Substitutions in a nanobody modelled against a Planctomycetales STAS domain

The target was a STAS domain-containing protein from Planctomycetales, possibly represented here by a single domain.

Target sequence: MSSADEQLKIYAVGKRTVLGFGGQEILGQTSVAEYRDHLLSLIEEHAAETVAFDLSGIAVIPSGMLGLLASLREHDVAVELFNLSDDIREVLAITRLDELLKVCDGPALAESDGEPSSGTDS

The starting binder was a 118-residue nanobody: QVQLVESGGGLVRPGGSLRLSCAASGSISDFSGLGWYRQAPGKQRELVARIAKAGRIKYADSVKGRFTISRDNAKNAVYLQMNSLKPEDTAVYYCNARDLRYGTTDYWGQGTQVTVSS

In silico complex, binder last:
Amino acid sequence: MSSADEQLKIYAVGKRTVLGFGGQEILGQTSVAEYRDHLLSLIEEHAAETVAFDLSGIAVIPSGMLGLLASLREHDVAVELFNLSDDIREVLAITRLDELLKVCDGPALAESDGEPSSGTDS
Amino acid sequence: QVQLVESGGGLVRPGGSLRLSCAASGSISDFSGLGWYRQAPGKQRELVARIAKAGRIKYADSVKGRFTISRDNAKNAVYLQMNSLKPEDTAVYYCNARDLRYGTTDYWGQGTQVTVSS
């Protein structure tokens, strides 16, 4: 079985951590629990406040994975999704997960990423 | 929606302790994270401590081992126990509650002054 760290690629680290799958489909061999443990470890290591996922090349995302991504918010981490296929967009709309997971336009990596909203005034 | 009011600030000598409290006007159990920030004159607001809904806690390196964040969902309160206080801890301390359920919404208190001085 492939491990989560072999399938989950790190594109950027820090307060905004950017991850992806290198354009490869998410295989069912790696358990959601392995992905969760790896993601939480990355979040802790890099003090992430936002995790952005580049879904380029992904046609289907397992429902357990969507639940995992949504659950990161309980760890005080915002979740952003980039480069969604039309099928994934439809699944998010039907399940209303597009209300919980921010679907973003543009590239997952941006030059203006700096100190985003941590400590933003009300 | 939610209002946050800090209390417990004051003047204390170096090495002393203070306990800050943050009272919320409504339930805090569903917020994604709760925390304390501080701002000294002429400096940017900085993280002191945060506690996530799921229990994950993080501290600024400068306060680790000296400060402890906690929450009491039944009392809708967040606390910051500050021990071994130093003059560089002098700042206005702000309570924050973050709701990530529909985008990012931050609620801030008005702040409480902490002064560490001889």

The site comprised the target's helical residues Ile43, Glu44, Arg73 to His75, Glu99 and Leu100, loop residues Ala47 to Glu49, Asp76 and Val77, and strand residue Ala78. The nanobody initially engaged it through its CDR2 and CDR3 loops. All structures were computed, and every verdict on binding was a prediction from a modelled interface, not a measurement.

Each variant was compared with the parent, the best design up to that point. Substitutions refer to the nanobody, and numbering is sequential along each chain rather than by an antibody scheme.

The CDR2 pair p.Lys53Ser and p.Lys58Asn made the nanobody less likely to bind, by the model. Lys53 had packed against the target's Glu74 and hydrogen-bonded to it backbone to backbone; serine bonded to that backbone but lost the packing. Asn58 only grazed target Ala47, where lysine had grazed Ala47 to Glu49. Binder Arg56 gained contacts with target Ile43 and Ala48, but the starting design remained the parent.

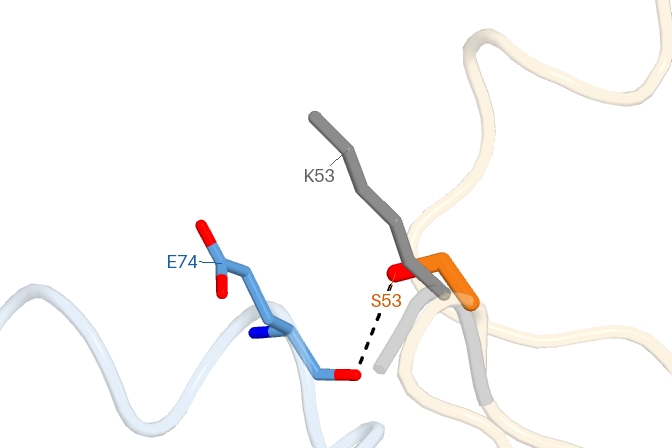
The p.Lys53Ser substitution beside target Glu74, with the old side chain gray, the new one orange and target residues blue. Dashes in these pictures mark polar contacts in a single prediction; a bond that most other predictions lack is treated as absent in the text.

With p.Arg56Phe in CDR2, the modelled interface deteriorated. Arginine had formed a salt bridge with the target's Glu44, which an uncharged ring cannot replace, and the variant could not be placed with confidence.

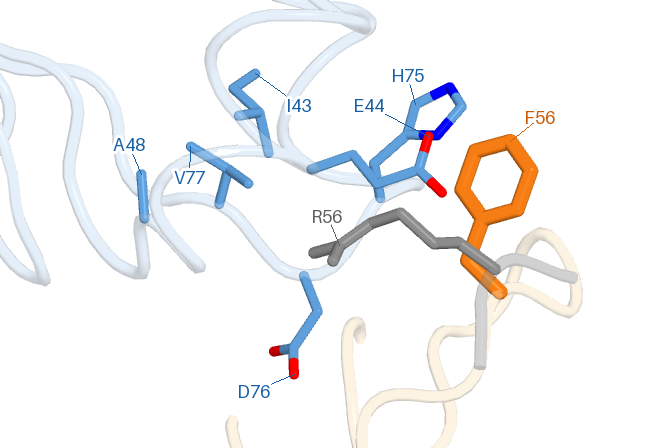
The p.Arg56Phe substitution near target Ile43, Glu44 and His75.

In CDR3, p.Arg101Asn was expected to help. Arginine had only brushed the target's Arg73, Glu99 and Leu100, whereas asparagine hydrogen-bonded to Arg73. A neutral amide probably suited this positively charged neighbor better than another arginine did. This variant became the parent.

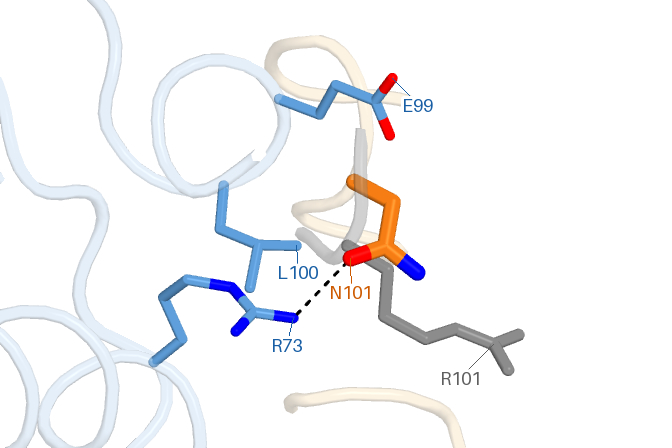
The p.Arg101Asn substitution with target Arg73, Glu99 and Leu100.

Combining p.Gly33Gln in CDR1 with p.Arg50Ser in CDR2 was expected to hurt greatly. Gly33 had lain just within reach of the target's Asp76, with which Arg50 formed a salt bridge. No reliable pose emerged, and either crowding or the lost charge could have been responsible.

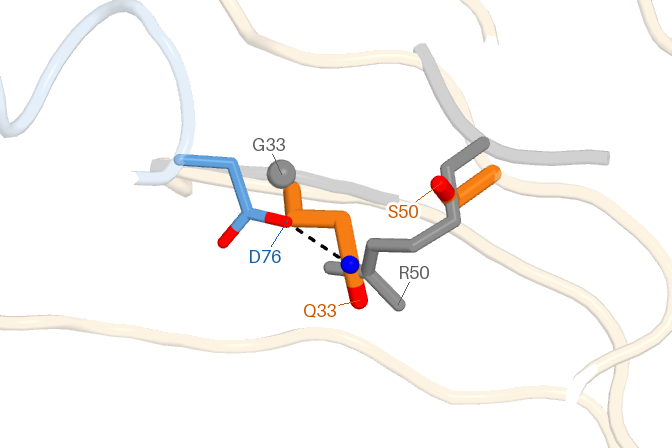
The p.Gly33Gln and p.Arg50Ser substitutions around target Asp76.

The conservative p.Arg50Lys left the binder less likely to bind, by the model. Lysine kept the salt bridge to target Asp76 and packed against it, but binder Ala52 lost its packing there, and binder Tyr102 lost a backbone hydrogen bond with target Glu99. Charge alone seemed insufficient; arginine's broad, flat tip may have seated the loops better.

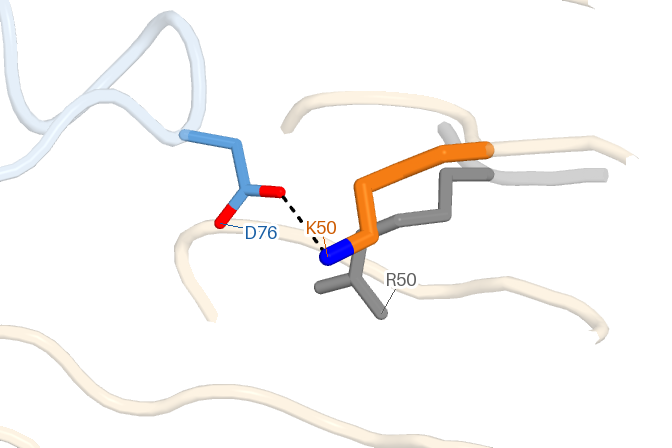
The p.Arg50Lys substitution at target Asp76.

The modelled interface deteriorated sharply with p.Leu100Asp in CDR3. Leucine had packed against the target's Arg73, Val77 and Ala78, and aspartate gave no dependable pose. A short, charged side chain was presumably a poor fit for this partly nonpolar patch beside target Asp76.

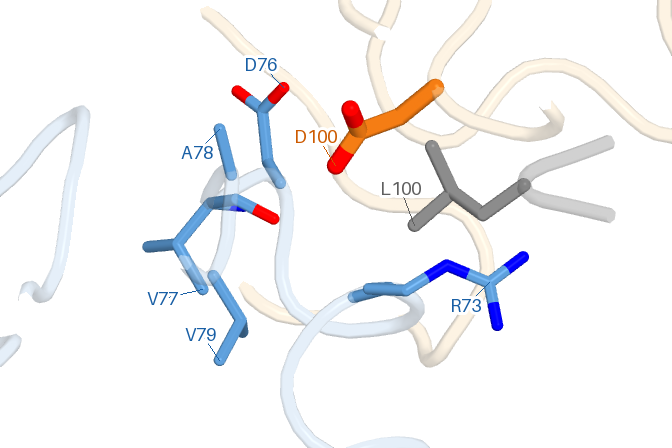
The p.Leu100Asp substitution among target Arg73, Asp76, Val77 and Ala78.

The CDR1 substitution p.Ser32Gln made binding more likely, by the model. Serine had scarcely reached the target's Arg73, Glu74 and Asp76, while the longer glutamine packed on Arg73. Binder Lys53 also gained a salt bridge with Glu74, and binder Leu100 a backbone hydrogen bond to Arg73, suggesting a closer fit overall. Gln32 was carried forward.

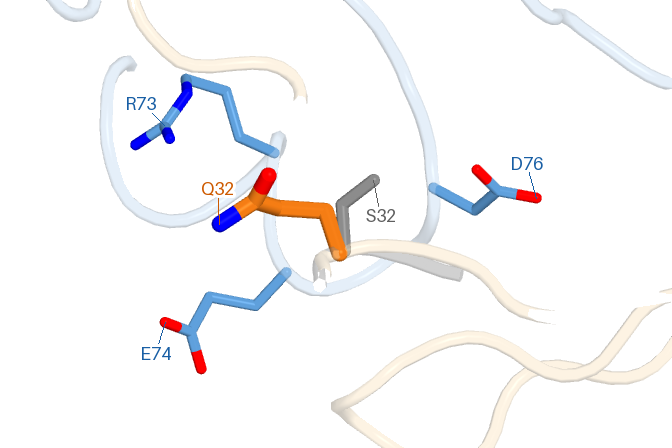
The p.Ser32Gln substitution facing target Arg73, Glu74 and Asp76.

With p.Lys58Leu, the modelled interface improved. In this parent, Lys58 formed a salt bridge with the target's Glu49; leucine instead packed on Ala47 and Glu49. Binder Arg56 gained a hydrogen bond to the backbone of target Ile43 and packing on His75. These gains apparently outweighed the lost ion pair, which is often worth little when exposed to water. Leu58 joined the parent.

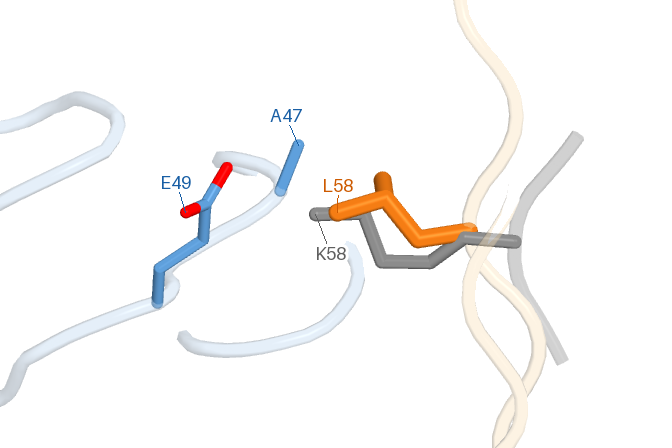
The p.Lys58Leu substitution beside target Ala47 and Glu49.

Together, p.Leu100Tyr and p.Tyr102Thr in CDR3 were expected neither to help nor to hurt. Tyr100 preserved leucine's packing on the target's Arg73 and Asp76 to Ala78 and added hydrogen bonding to Asp76. However, Thr102 hardly met target Glu99, on which tyrosine had packed, and binder Lys53 lost its backbone bond with Glu74. Gains and losses may have cancelled, and the parent was retained.

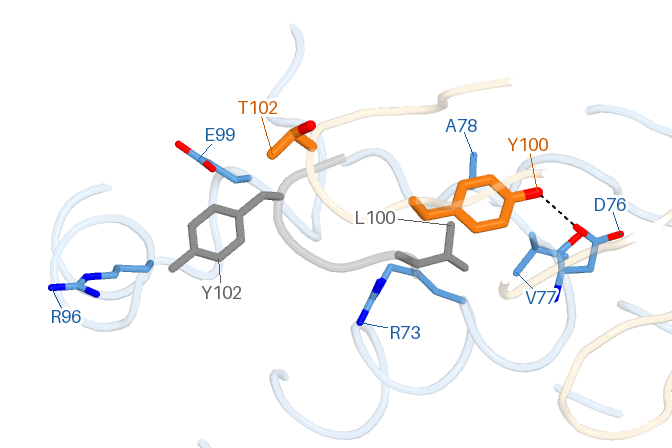
The p.Leu100Tyr and p.Tyr102Thr substitutions with target Arg73, Asp76 to Ala78 and Glu99.

The charge reversal p.Arg56Glu made the nanobody far less likely to bind, by the model. Arginine had paired with the target's Glu44, packed on Ile43 and His75, and hydrogen-bonded to the backbones of Ile43, Ala48 and His75. Glutamate held only His75, and binder Leu58 lost its packing on Glu49. Like the phenylalanine variant, this suggested that the acidic surroundings favored a positively charged hydrogen-bond donor.

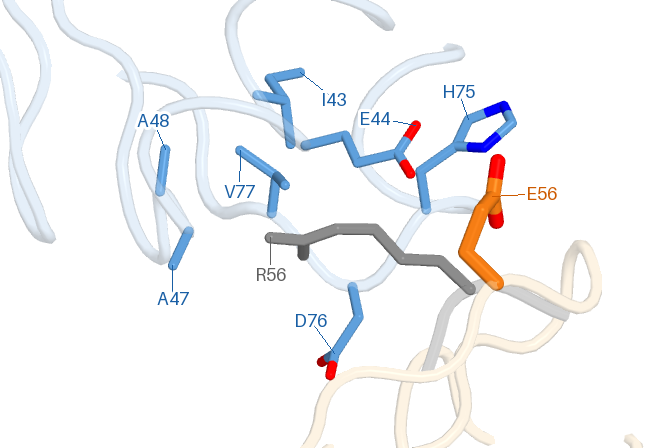
The p.Arg56Glu substitution near target Ile43, Glu44, Ala48 and His75.

Shortening the CDR1 amide through p.Gln32Asn left the modelled interface about as good as before. Glutamine had packed on the target's Arg73 and Glu74; asparagine packed on Arg73 and hydrogen-bonded to its backbone and to Glu74. Either amide seemed adequate, and Gln32 stayed.

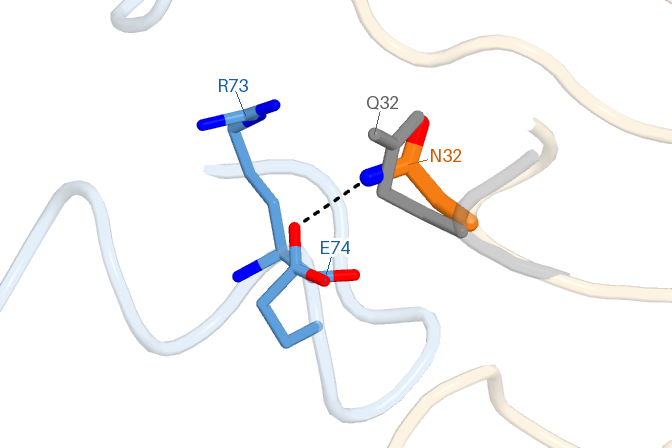
The p.Gln32Asn substitution with target Arg73 and Glu74.

Pairing p.Gly33Gln with p.Tyr102Lys caused the modelled interface to deteriorate severely. The glycine near target Asp76 and the ring packed on target Glu99 were both replaced, and the pose became uncertain. Neither substitution could be blamed individually, although Gln33 had now appeared in two much poorer variants.

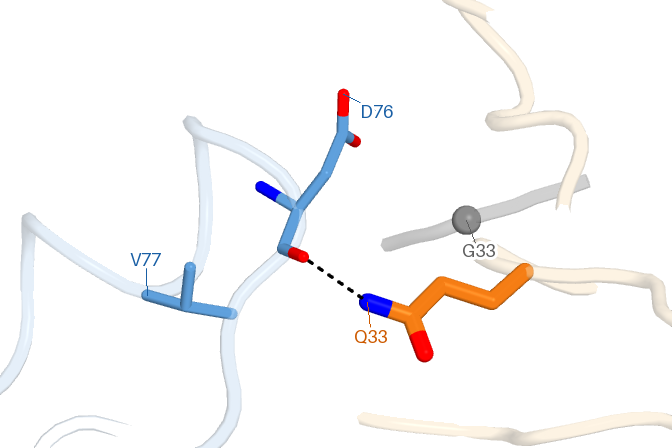
The p.Gly33Gln substitution near target Asp76 and Val77.

The reversion p.Asn101Arg was expected to hurt. The hydrogen bond to the target's Arg73 gave way to glancing contacts with target Arg73, Glu99 and Leu100, and binder Leu58 no longer packed on Glu49. The preference for asparagine thus held in a changed background.

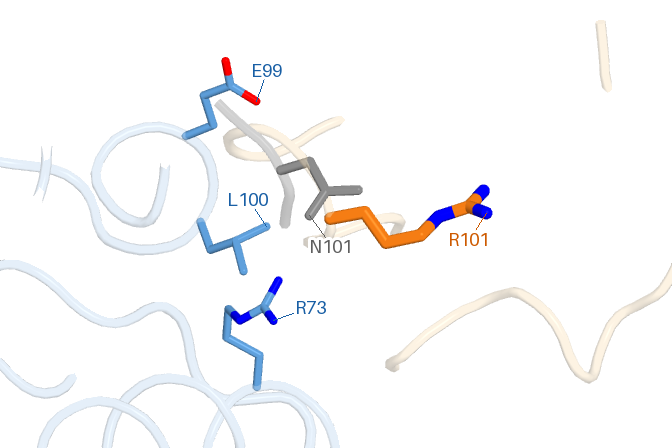
The p.Asn101Arg substitution with target Arg73, Glu99 and Leu100.

A variant carrying p.Gly33Phe and, in CDR3, p.Arg98Lys was much less likely to bind, by the model. Both original residues had only skimmed the target's Asp76, yet no trustworthy pose remained. Every variant that enlarged position 33 fared much worse, suggesting a lack of room, though each carried a second substitution.

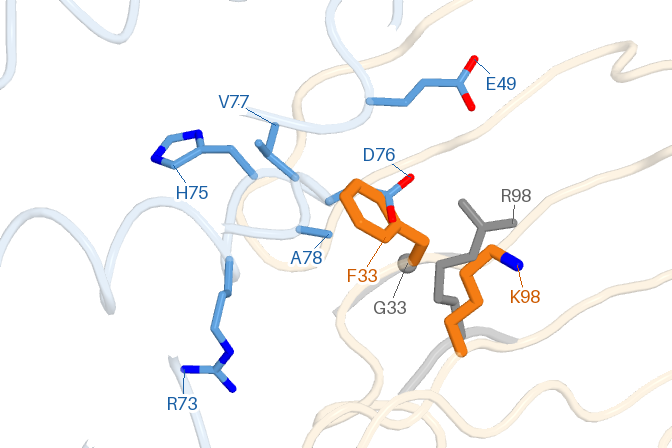
The p.Gly33Phe and p.Arg98Lys variant laid onto the earlier design's pose, near target Arg73 and His75 to Ala78.

In CDR2, p.Ala52His was expected to hurt badly. Alanine's methyl group had packed against the target's His75 and Asp76, and with histidine the model settled on no clear arrangement. The ring was probably too large for the space.

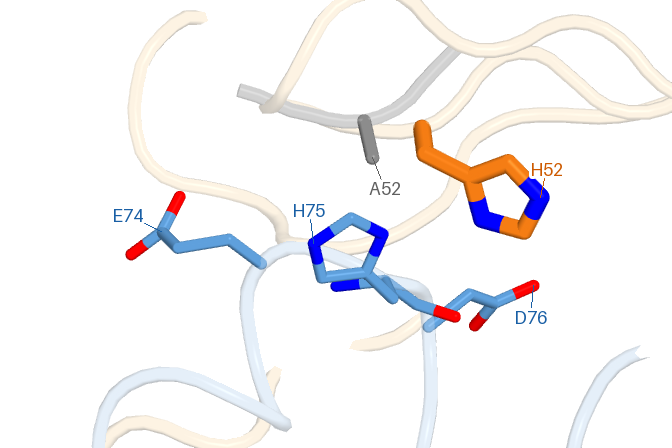
The p.Ala52His substitution beside target Glu74, His75 and Asp76.

The modelled interface improved when p.Lys53Arg was combined with p.Tyr102Phe. Arg53 kept the salt bridge with the target's Glu74 but not lysine's backbone bond. Phe102 still packed on target Glu99 and also bonded to it backbone to backbone, while binder Arg56 lost its bond to Ile43. These small shifts did not clearly explain the gain or assign it to either substitution. Both entered the parent.

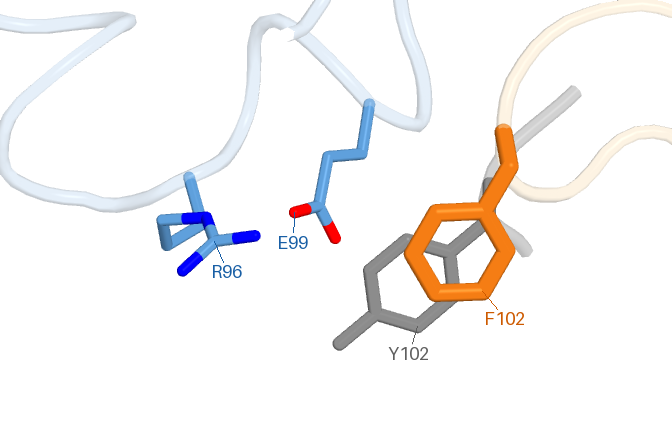
The p.Tyr102Phe substitution with target Arg96 and Glu99.

With p.Leu100Arg, binding became far less likely, by the model. The pose shifted, and although arginine kept the backbone bond to target Arg73 and formed a salt bridge with Glu74, leucine's packing on Arg73 and Asp76 to Ala78 vanished. Binder Gln32 gained a hydrogen bond to Arg73 as Asn101 lost its own. Both charges had now fared poorly here, whereas tyrosine had been tolerated in a pair, implying a need for uncharged bulk.

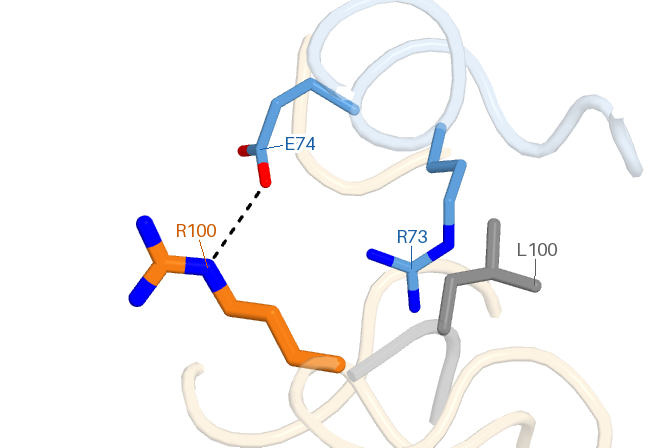
The p.Leu100Arg substitution with target Arg73 and Glu74, the old binder laid onto the new pose.

The substitution p.Arg53Ser was expected to hurt. It exchanged the salt bridge with the target's Glu74 for a hydrogen bond to that residue's backbone. In line with the earlier Ser53 pair, a long basic side chain appeared preferable.

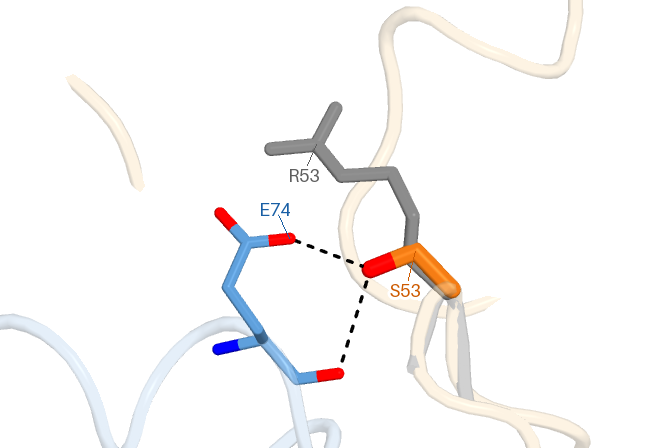
The p.Arg53Ser substitution at target Glu74.

Under p.Ala52Ile, the modelled interface deteriorated greatly. Alanine's packing on target His75 and Asp76 gave way to an undetermined pose. Since nonpolar isoleucine fared as poorly as histidine, size was the likelier obstacle than polarity.

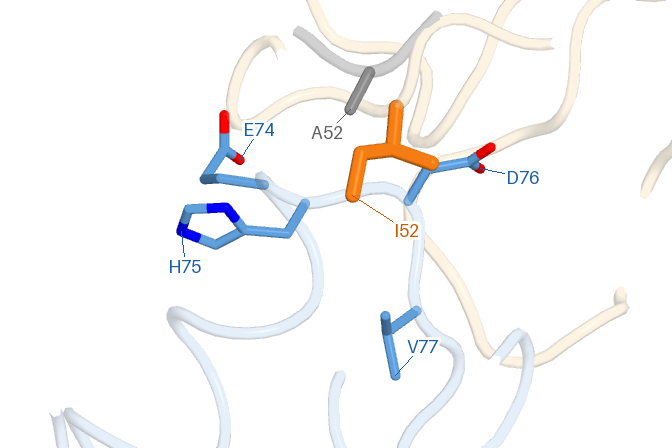
The p.Ala52Ile variant laid onto the earlier design's pose, near target Glu74 to Val77.

The best design overall carried p.Ser32Gln, p.Lys53Arg, p.Lys58Leu, p.Arg101Asn and p.Tyr102Phe. Its interface was confidently predicted, and by the model it was far more likely to bind than the starting nanobody.

Final sequence: QVQLVESGGGLVRPGGSLRLSCAASGSISDFQGLGWYRQAPGKQRELVARIARAGRILYADSVKGRFTISRDNAKNAVYLQMNSLKPEDTAVYYCNARDLNFGTTDYWGQGTQVTVSS

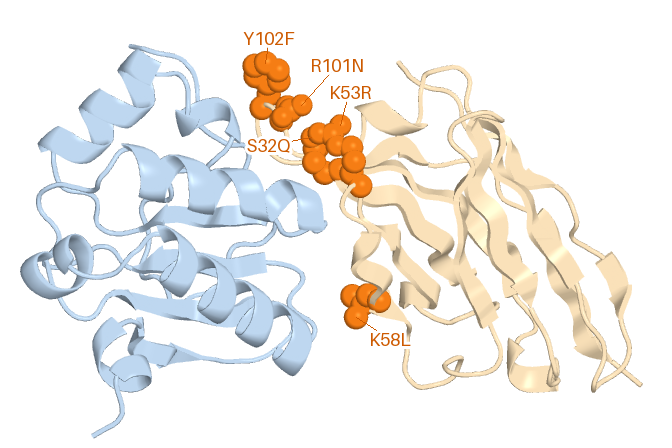
The whole final complex, with the target pale blue, the binder pale orange and side chains that differ from the start as orange spheres.

For this target, the predictions favored basic CDR2 side chains facing its acidic residues: arginine at binder position 50 for Asp76, arginine at 56 for Glu44 and nearby backbone, and arginine or lysine at 53 for Glu74. Beside these, they favored a small alanine at 52 against target His75 and Asp76, and leucine at 58 against Ala47 and Glu49. In CDR3, the preference was for uncharged bulk at binder position 100, covering the target's Arg73 and Asp76 to Ala78, and tentatively for an aromatic ring at 102 against Glu99. The target's Arg73 was best met by neutral amides, glutamine or asparagine at 32 and asparagine at 101.

The predictions argued against enlarging binder position 52 and probably Gly33, replacing Arg50 even with lysine, removing the positive charge at 53 or 56, and placing arginine at 101 or either charge at 100.